# Fitting a minibinder to a YkgJ family protein

A binder on this site faces a mixed chemical problem. Greasy side chains and small helical residues lie among acidic groups, so it must cover the nonpolar surface without leaving buried charges stranded. The target is a YkgJ family cysteine cluster protein from Desulfobulbaceae, possibly a single domain of it. All structures and binding outcomes here were computed, and none was measured.

Target sequence: MTTKAAKNLDAYYSGSIDDKLRVARQLFQQQGARLLSQQDILDALKGLQQGEAKLNRQMQAMNMGSRCSSCAAGTDGGCCSSFMAGNTDAILLLINLLLGITIDQRNNGDECCYLGPQGCIFIIKPIFCLNYNCGHIKEAATQDEMRDLEMLAGALLGKQTKLEAVILERLEEK

Starting minibinder, 77 residues: SIYFDSAYAEFLASKVKRQPKNVKKVLEFLKELEKVVENELKEESKKEAREDLSEALKLVKNKEARKMIENIIKKLS

The two are predicted to dock like this:
Amino acid sequence: MTTKAAKNLDAYYSGSIDDKLRVARQLFQQQGARLLSQQDILDALKGLQQGEAKLNRQMQAMNMGSRCSSCAAGTDGGCCSSFMAGNTDAILLLINLLLGITIDQRNNGDECCYLGPQGCIFIIKPIFCLNYNCGHIKEAATQDEMRDLEMLAGALLGKQTKLEAVILERLEEK
Amino acid sequence: SIYFDSAYAEFLASKVKRQPKNVKKVLEFLKELEKVVENELKEESKKEAREDLSEALKLVKNKEARKMIENIIKKLS
């Protein structure tokens, strides 16, 4: 790994929430069009959107929206806290920018700065925000429902992890 | 489930490799990885995670983190 590559990784994965968003916006401004011109990246982004849609349909069928809202309101702490915003790296932010959203942080106090008026603004959410590891969901769902949910979440996470690696390689190529 | 746990193990190992100087986050990811490797994992995913952790071992300096990485690699073998 080159010294420049090591400095870039630090900028993408370390630092404040604000610093990582700034880096992601700079990457998008400087390299977004080039990345979107590459067919394998376009195909991977489409696969992520399709996987997210499948996962969302499964979660909706399992009524996870209302159950997650109840948990977020409790003393156990919500999954969309300011701590979870700190776990979002610049590459995941860049993926969401490549998918065509704008990202604006909100002053939500102890809640996640990426939580908008209609919920999380991300198309591709951080894995820690998906909350399928919740005991309330596991108690209410059938074994088949949980298996399907975990297969879809795992498939989505796998695609996200692979695209992250591809993007990191392409950012190195200039 | 084996499907999610396998993807999660790969994800966690990749995050450790990509931020070797961020000791706090590395230790957090390694603690999660210790839990998930107790579950059944796909052989391909164990191989990918071992490769990423072996690369991380070349970069991570913190003694506690290095020991955790070594132990997890043994569990993935």

Each candidate carried several replacements in the binder and was compared with the running best, initially this starting design.

## The first helix and its neighbors

The first candidate put leucine in place of Tyr3, tyrosine in place of both Phe4 and Lys15, and glutamine in place of Asn22. Predicted affinity decreased sharply. Position 4 traded the target's Ile127 for Tyr132, while Leu3 still met Met151 and Gln22 hydrogen-bonded to Ser14. Tyr15 offered a hydrogen bond to the target's Asp89, perhaps poor compensation for lysine's salt bridges to Asp89 and Glu164.

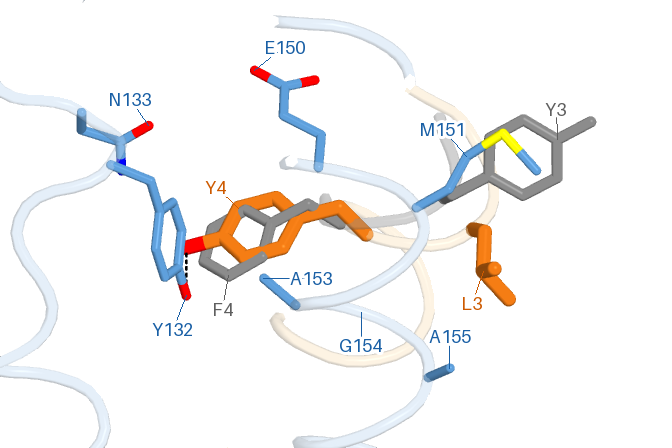
Tyrosine in place of Phe4 and leucine in place of Tyr3 near the target's Tyr132, Glu150 and Met151, with old side chains gray, new ones orange and target residues blue. Throughout, dashed lines are the polar contacts of just the one model drawn; the description keeps to bonds found in a majority of the models.

With tryptophan in place of both Phe4 and Tyr8, phenylalanine in place of Lys15 and lysine in place of Glu28, predicted affinity was much lower. Both tryptophans reached additional target residues, but Phe15 only grazed the target's Phe128. The salt bridges were gone again, suggesting that extra packing could not replace them.

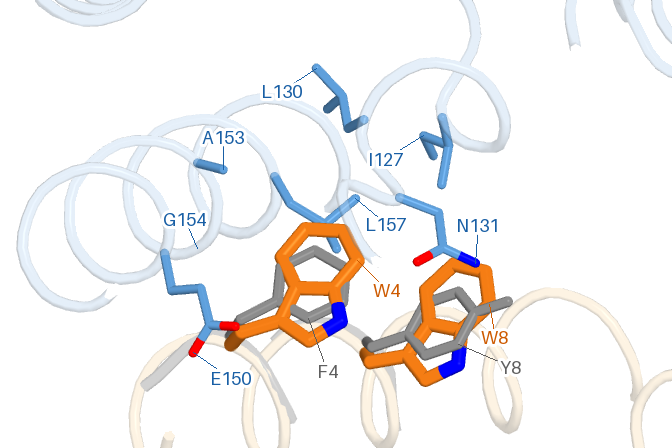
Tryptophan in place of Phe4 and Tyr8, beside the target's Ile127, Leu130 and Leu157.

Glutamine in place of both Phe4 and Arg18 brought a large decrease in predicted affinity, and no reliable binding arrangement emerged. Phe4 had covered the target's Ile127, Glu150, Ala153 and Gly154, a largely nonpolar patch probably ill suited to an amide. Arg18 had lain against the target's Tyr13 and Leu168.

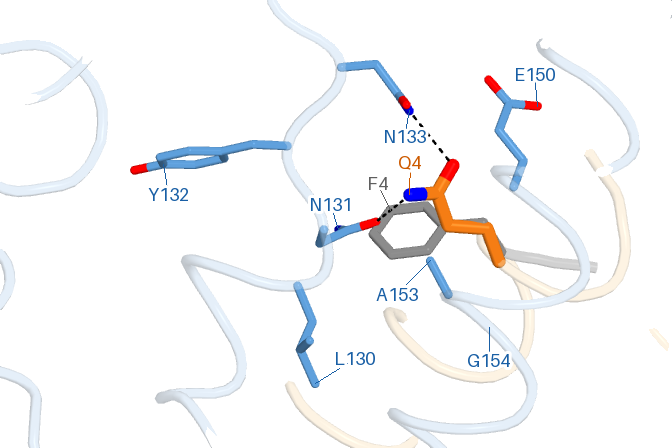
Glutamine in place of Phe4, near the target's Glu150, Ala153 and Gly154.

Next came tyrosine in place of Arg18 and phenylalanine in place of Lys21, and predicted affinity increased. Tyr18 kept the target's Tyr13 and Leu168 and added Leu9 and Glu164. Phe21 rested on the target's Ala6, where lysine had found no lasting partner. Either ring may have helped by covering nonpolar surface, and both were carried into the new running best.

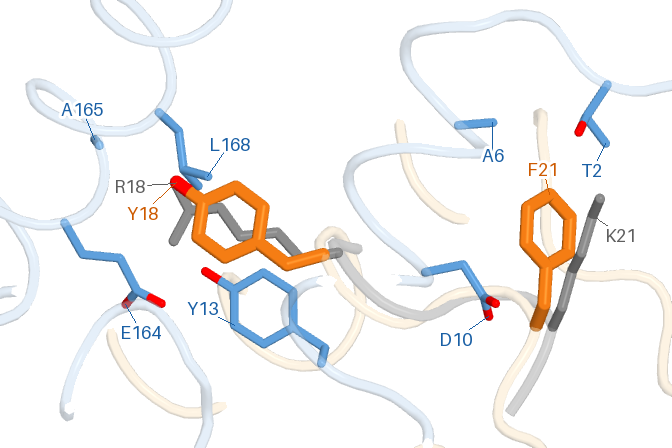
Tyrosine in place of Arg18 and phenylalanine in place of Lys21, with the target's Ala6, Tyr13, Glu164 and Leu168.

## Along the helical face

One candidate combined methionine in place of both Phe4 and Lys15, arginine in place of Lys17 and isoleucine in place of Phe21. Its predicted affinity was far lower, and its placement was uncertain. It gave up two contacting rings and the charge facing the target's Asp89 and Glu164, any of which could have mattered.

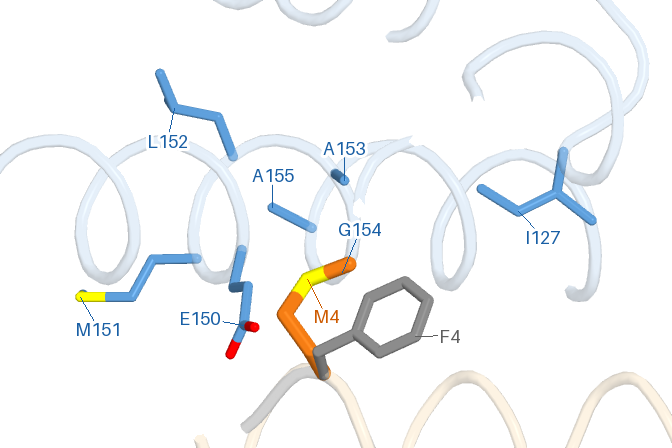
Methionine in place of Phe4, laid onto the earlier pose near the target's Ile127, Glu150 and Ala153.

Histidine in place of Tyr3 and aspartate in place of Tyr8 decreased predicted affinity greatly. The tyrosines had packed against the target's Met151, Phe128 and Leu157. Neither replacement held a contact, and the binder sat differently, plausibly because these smaller polar groups suited that greasy surface poorly.

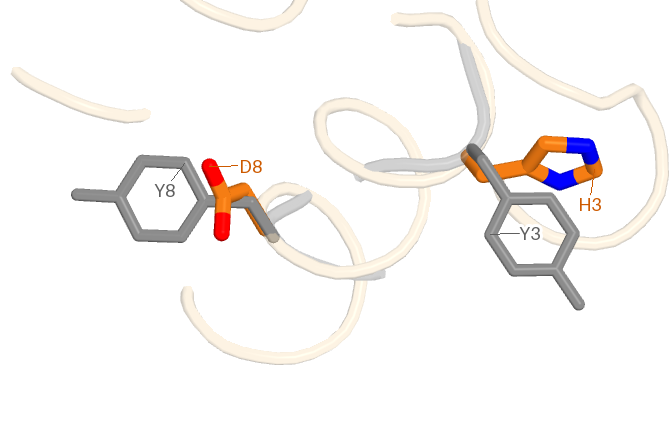
Aspartate in place of Tyr8 and histidine in place of Tyr3, with the old binder laid onto the new pose and no target residue close enough to draw.

Another candidate had valine in place of Ser1, aspartate in place of Glu10, leucine in place of Phe11 and serine in place of Asn22. Predicted affinity was much lower. Leu11 kept the target's Ile127 and reached Thr161, but let go of Phe128 and Leu157. Position 1 lost its backbone hydrogen bond to the target's Glu150, and Ser22's new bond to Ser14 apparently could not offset the losses.

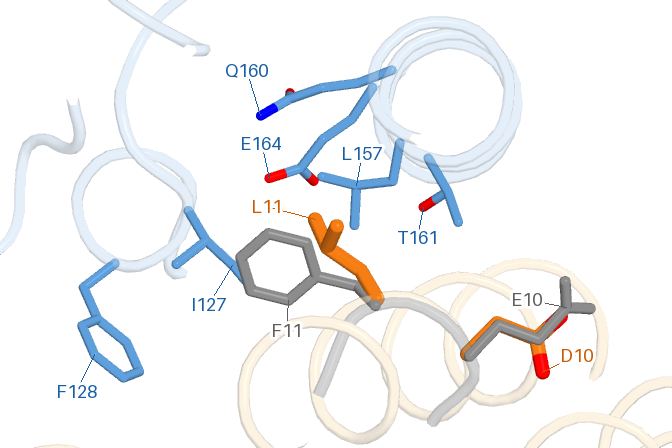
Leucine in place of Phe11 and aspartate in place of Glu10, near the target's Ile127, Leu157 and Thr161.

Valine in place of Ala7, proline in place of Ser14, arginine in place of Glu28 and leucine in place of Phe29 produced a steep decrease in predicted affinity. No dependable pose was found. Proline may have disrupted the first helix, or valine may have crowded the spot where alanine met the target's Gly154 and Leu157.

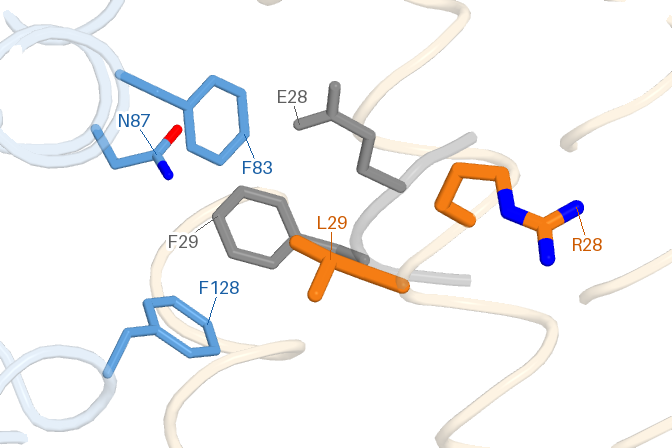
Arginine in place of Glu28 and leucine in place of Phe29, laid onto the earlier pose near the target's Phe83, Asn87 and Phe128.

When valine in place of Ser1 was paired with isoleucine in place of Phe11, predicted affinity was again far lower. Ile11 retained the target's Ile127 and Leu157 and added Gln160 and Thr161, but lost Phe128. The hydrogen bond to the target's Glu150 also disappeared, so the ring's removal could not be singled out.

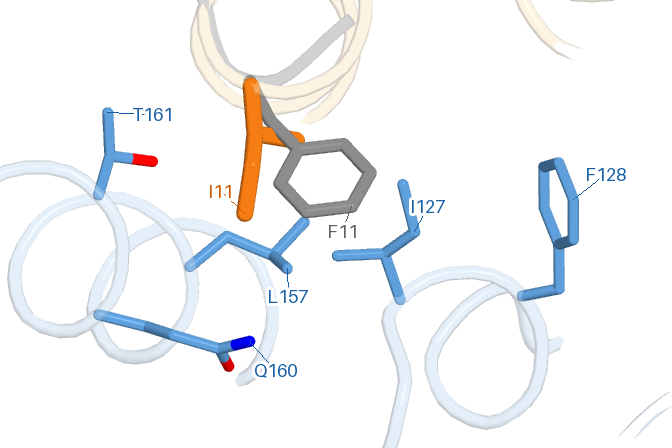
Isoleucine in place of Phe11, among the target's Ile127, Phe128, Leu157 and Thr161.

## The binder's loop and flanking helices

Phenylalanine in place of Tyr18, together with threonine in place of Phe21, decreased predicted affinity substantially. The binder shifted, and neither position stayed in touch with the target. Tyrosine's hydroxyl may have suited the polar edge near the target's Glu164, though losing the ring on Ala6 could equally have been responsible.

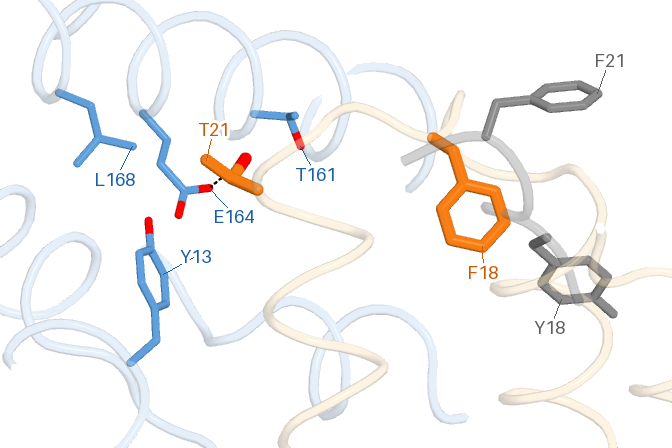
Phenylalanine in place of Tyr18 and threonine in place of Phe21, with the old binder laid onto the new pose, near the target's Tyr13, Glu164 and Leu168.

For tryptophan in place of Tyr3, alanine in place of Ser14, arginine in place of Gln19 and histidine in place of Phe21, predicted affinity was lower. Trp3 still met the target's Met151, and Arg19 and His21 formed hydrogen bonds to its Tyr13 backbone and Asp10, respectively. Those exposed bonds may have been worth less than the lost packing on Ala6 and the binder's Lys25 bond to the target's Gly86 backbone.

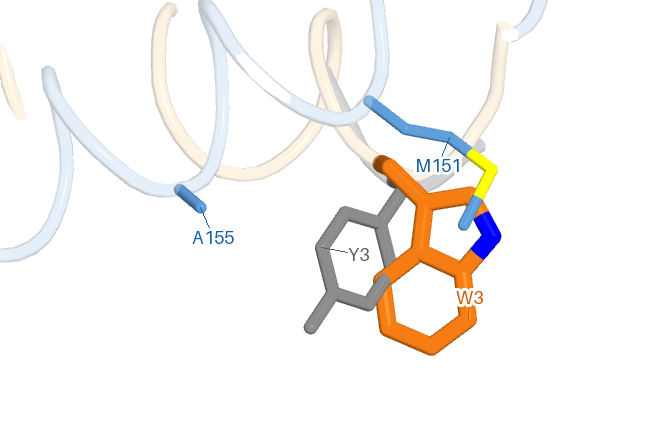
Tryptophan in place of Tyr3, beside the target's Met151 and Ala155.

Tyrosine in place of Phe11 and threonine in place of Val23 gave a higher predicted affinity. The contacts did not explain why. Tyr11 kept the target's Ile127 and Leu157 but lost Phe128, and position 23 had no stable partner before or after. Both replacements joined the running best.

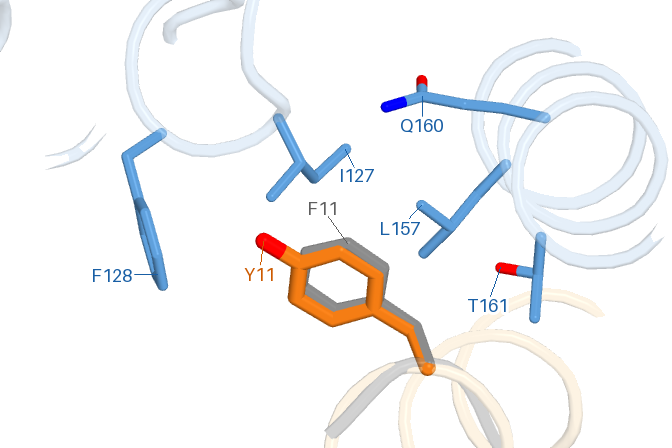
Tyrosine in place of Phe11, near the target's Ile127, Phe128 and Leu157.

With asparagine in place of Gln19, tryptophan in place of Phe21, and alanine in place of both Val26 and Leu59, predicted affinity increased. Phe21 had by then slipped off the target, whereas Trp21 spread across its Thr3, Ala6, Lys7 and Asp10. The binder's Pro20 also settled against the target's Ala6 and Leu9. This broader packing was a plausible cause, since Asn19 loosened its hold on Tyr13 and neither alanine gained a partner. The whole set became the running best.

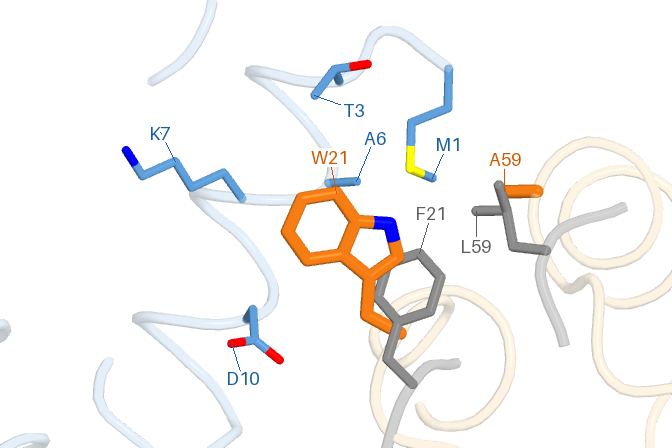
Tryptophan in place of Phe21 and alanine in place of Leu59, with the target's Met1, Thr3, Ala6, Lys7 and Asp10.

Leucine in place of Tyr11 and phenylalanine in place of Asn19 led to a far lower predicted affinity, with no trustworthy pose. As in the earlier candidates with leucine or isoleucine there, the ring against the target's Ile127 and Leu157 was missing. The bulky Phe19 might also have disturbed the loop.

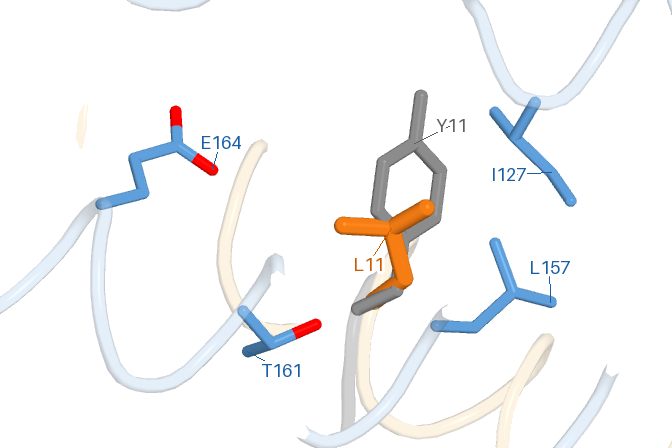
Leucine in place of Tyr11, near the target's Ile127, Leu157 and Thr161.

Lysine in place of Pro20 and aspartate in place of Asn22 decreased predicted affinity. Asp22 preserved a hydrogen bond to the target's Ser14, but the flexible, charged lysine abandoned Ala6 and Leu9, where proline's compact ring probably fitted better. Farther away, the binder's Ser1 lost its bond to the target's Glu150.

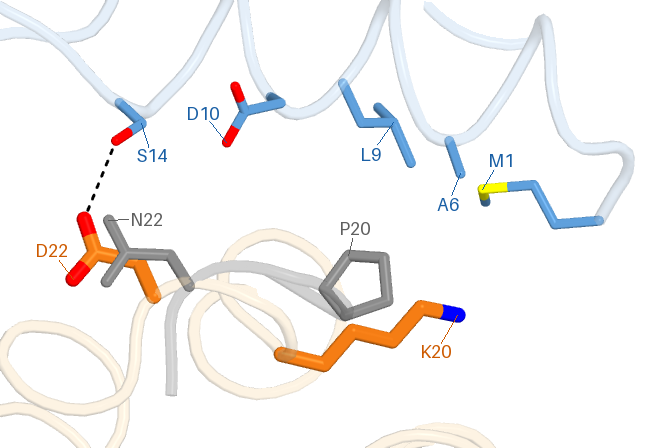
Lysine in place of Pro20 and aspartate in place of Asn22, near the target's Ala6, Leu9 and Ser14.

## What this surface asks of a binder

The best design overall carried Tyr11, Tyr18, Asn19, Trp21, Thr23, Ala26 and Ala59. Its predicted affinity was far higher than the starting design's, and its interface was modelled with confidence.

Best sequence: SIYFDSAYAEYLASKVKYNPWNTKKALEFLKELEKVVENELKEESKKEAREDLSEALKAVKNKEARKMIENIIKKLS

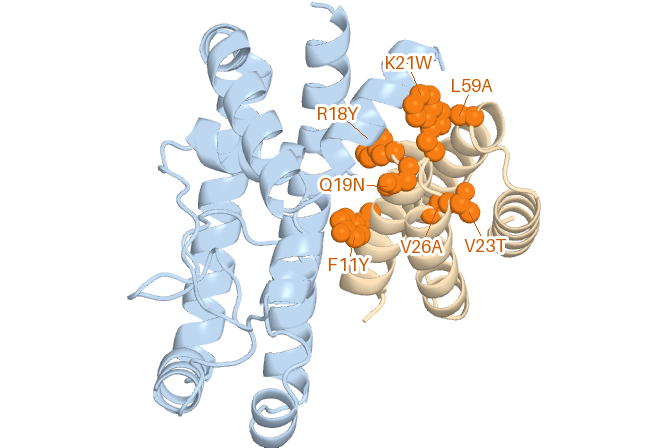
The whole final complex, with the target pale blue, the binder pale orange and side chains that differ from the start as orange spheres.

Because replacements came in groups, each position's role remains an inference. The predictions favor an aromatic face on the binder's first helix: Tyr3 on the target's Met151, Phe4 by Ile127 and Ala153, and Tyr8 and Tyr11 on Leu157, with a small Ala7 against Gly154. They favor keeping Ser1 bonded to the target's Glu150 and the positive Lys15 paired with Asp89 and Glu164. Around the loop, they favor Tyr18 between the target's Tyr13 and Leu168, with Pro20 and a broad ring such as Trp21 covering the helix around Ala6.

The changes to avoid, by these predictions, are exchanging those rings for aliphatic or small polar groups, removing the charge at position 15 and putting proline in the middle of the first helix. Extra bulk or an added hydrogen bond did not by itself signal higher predicted affinity.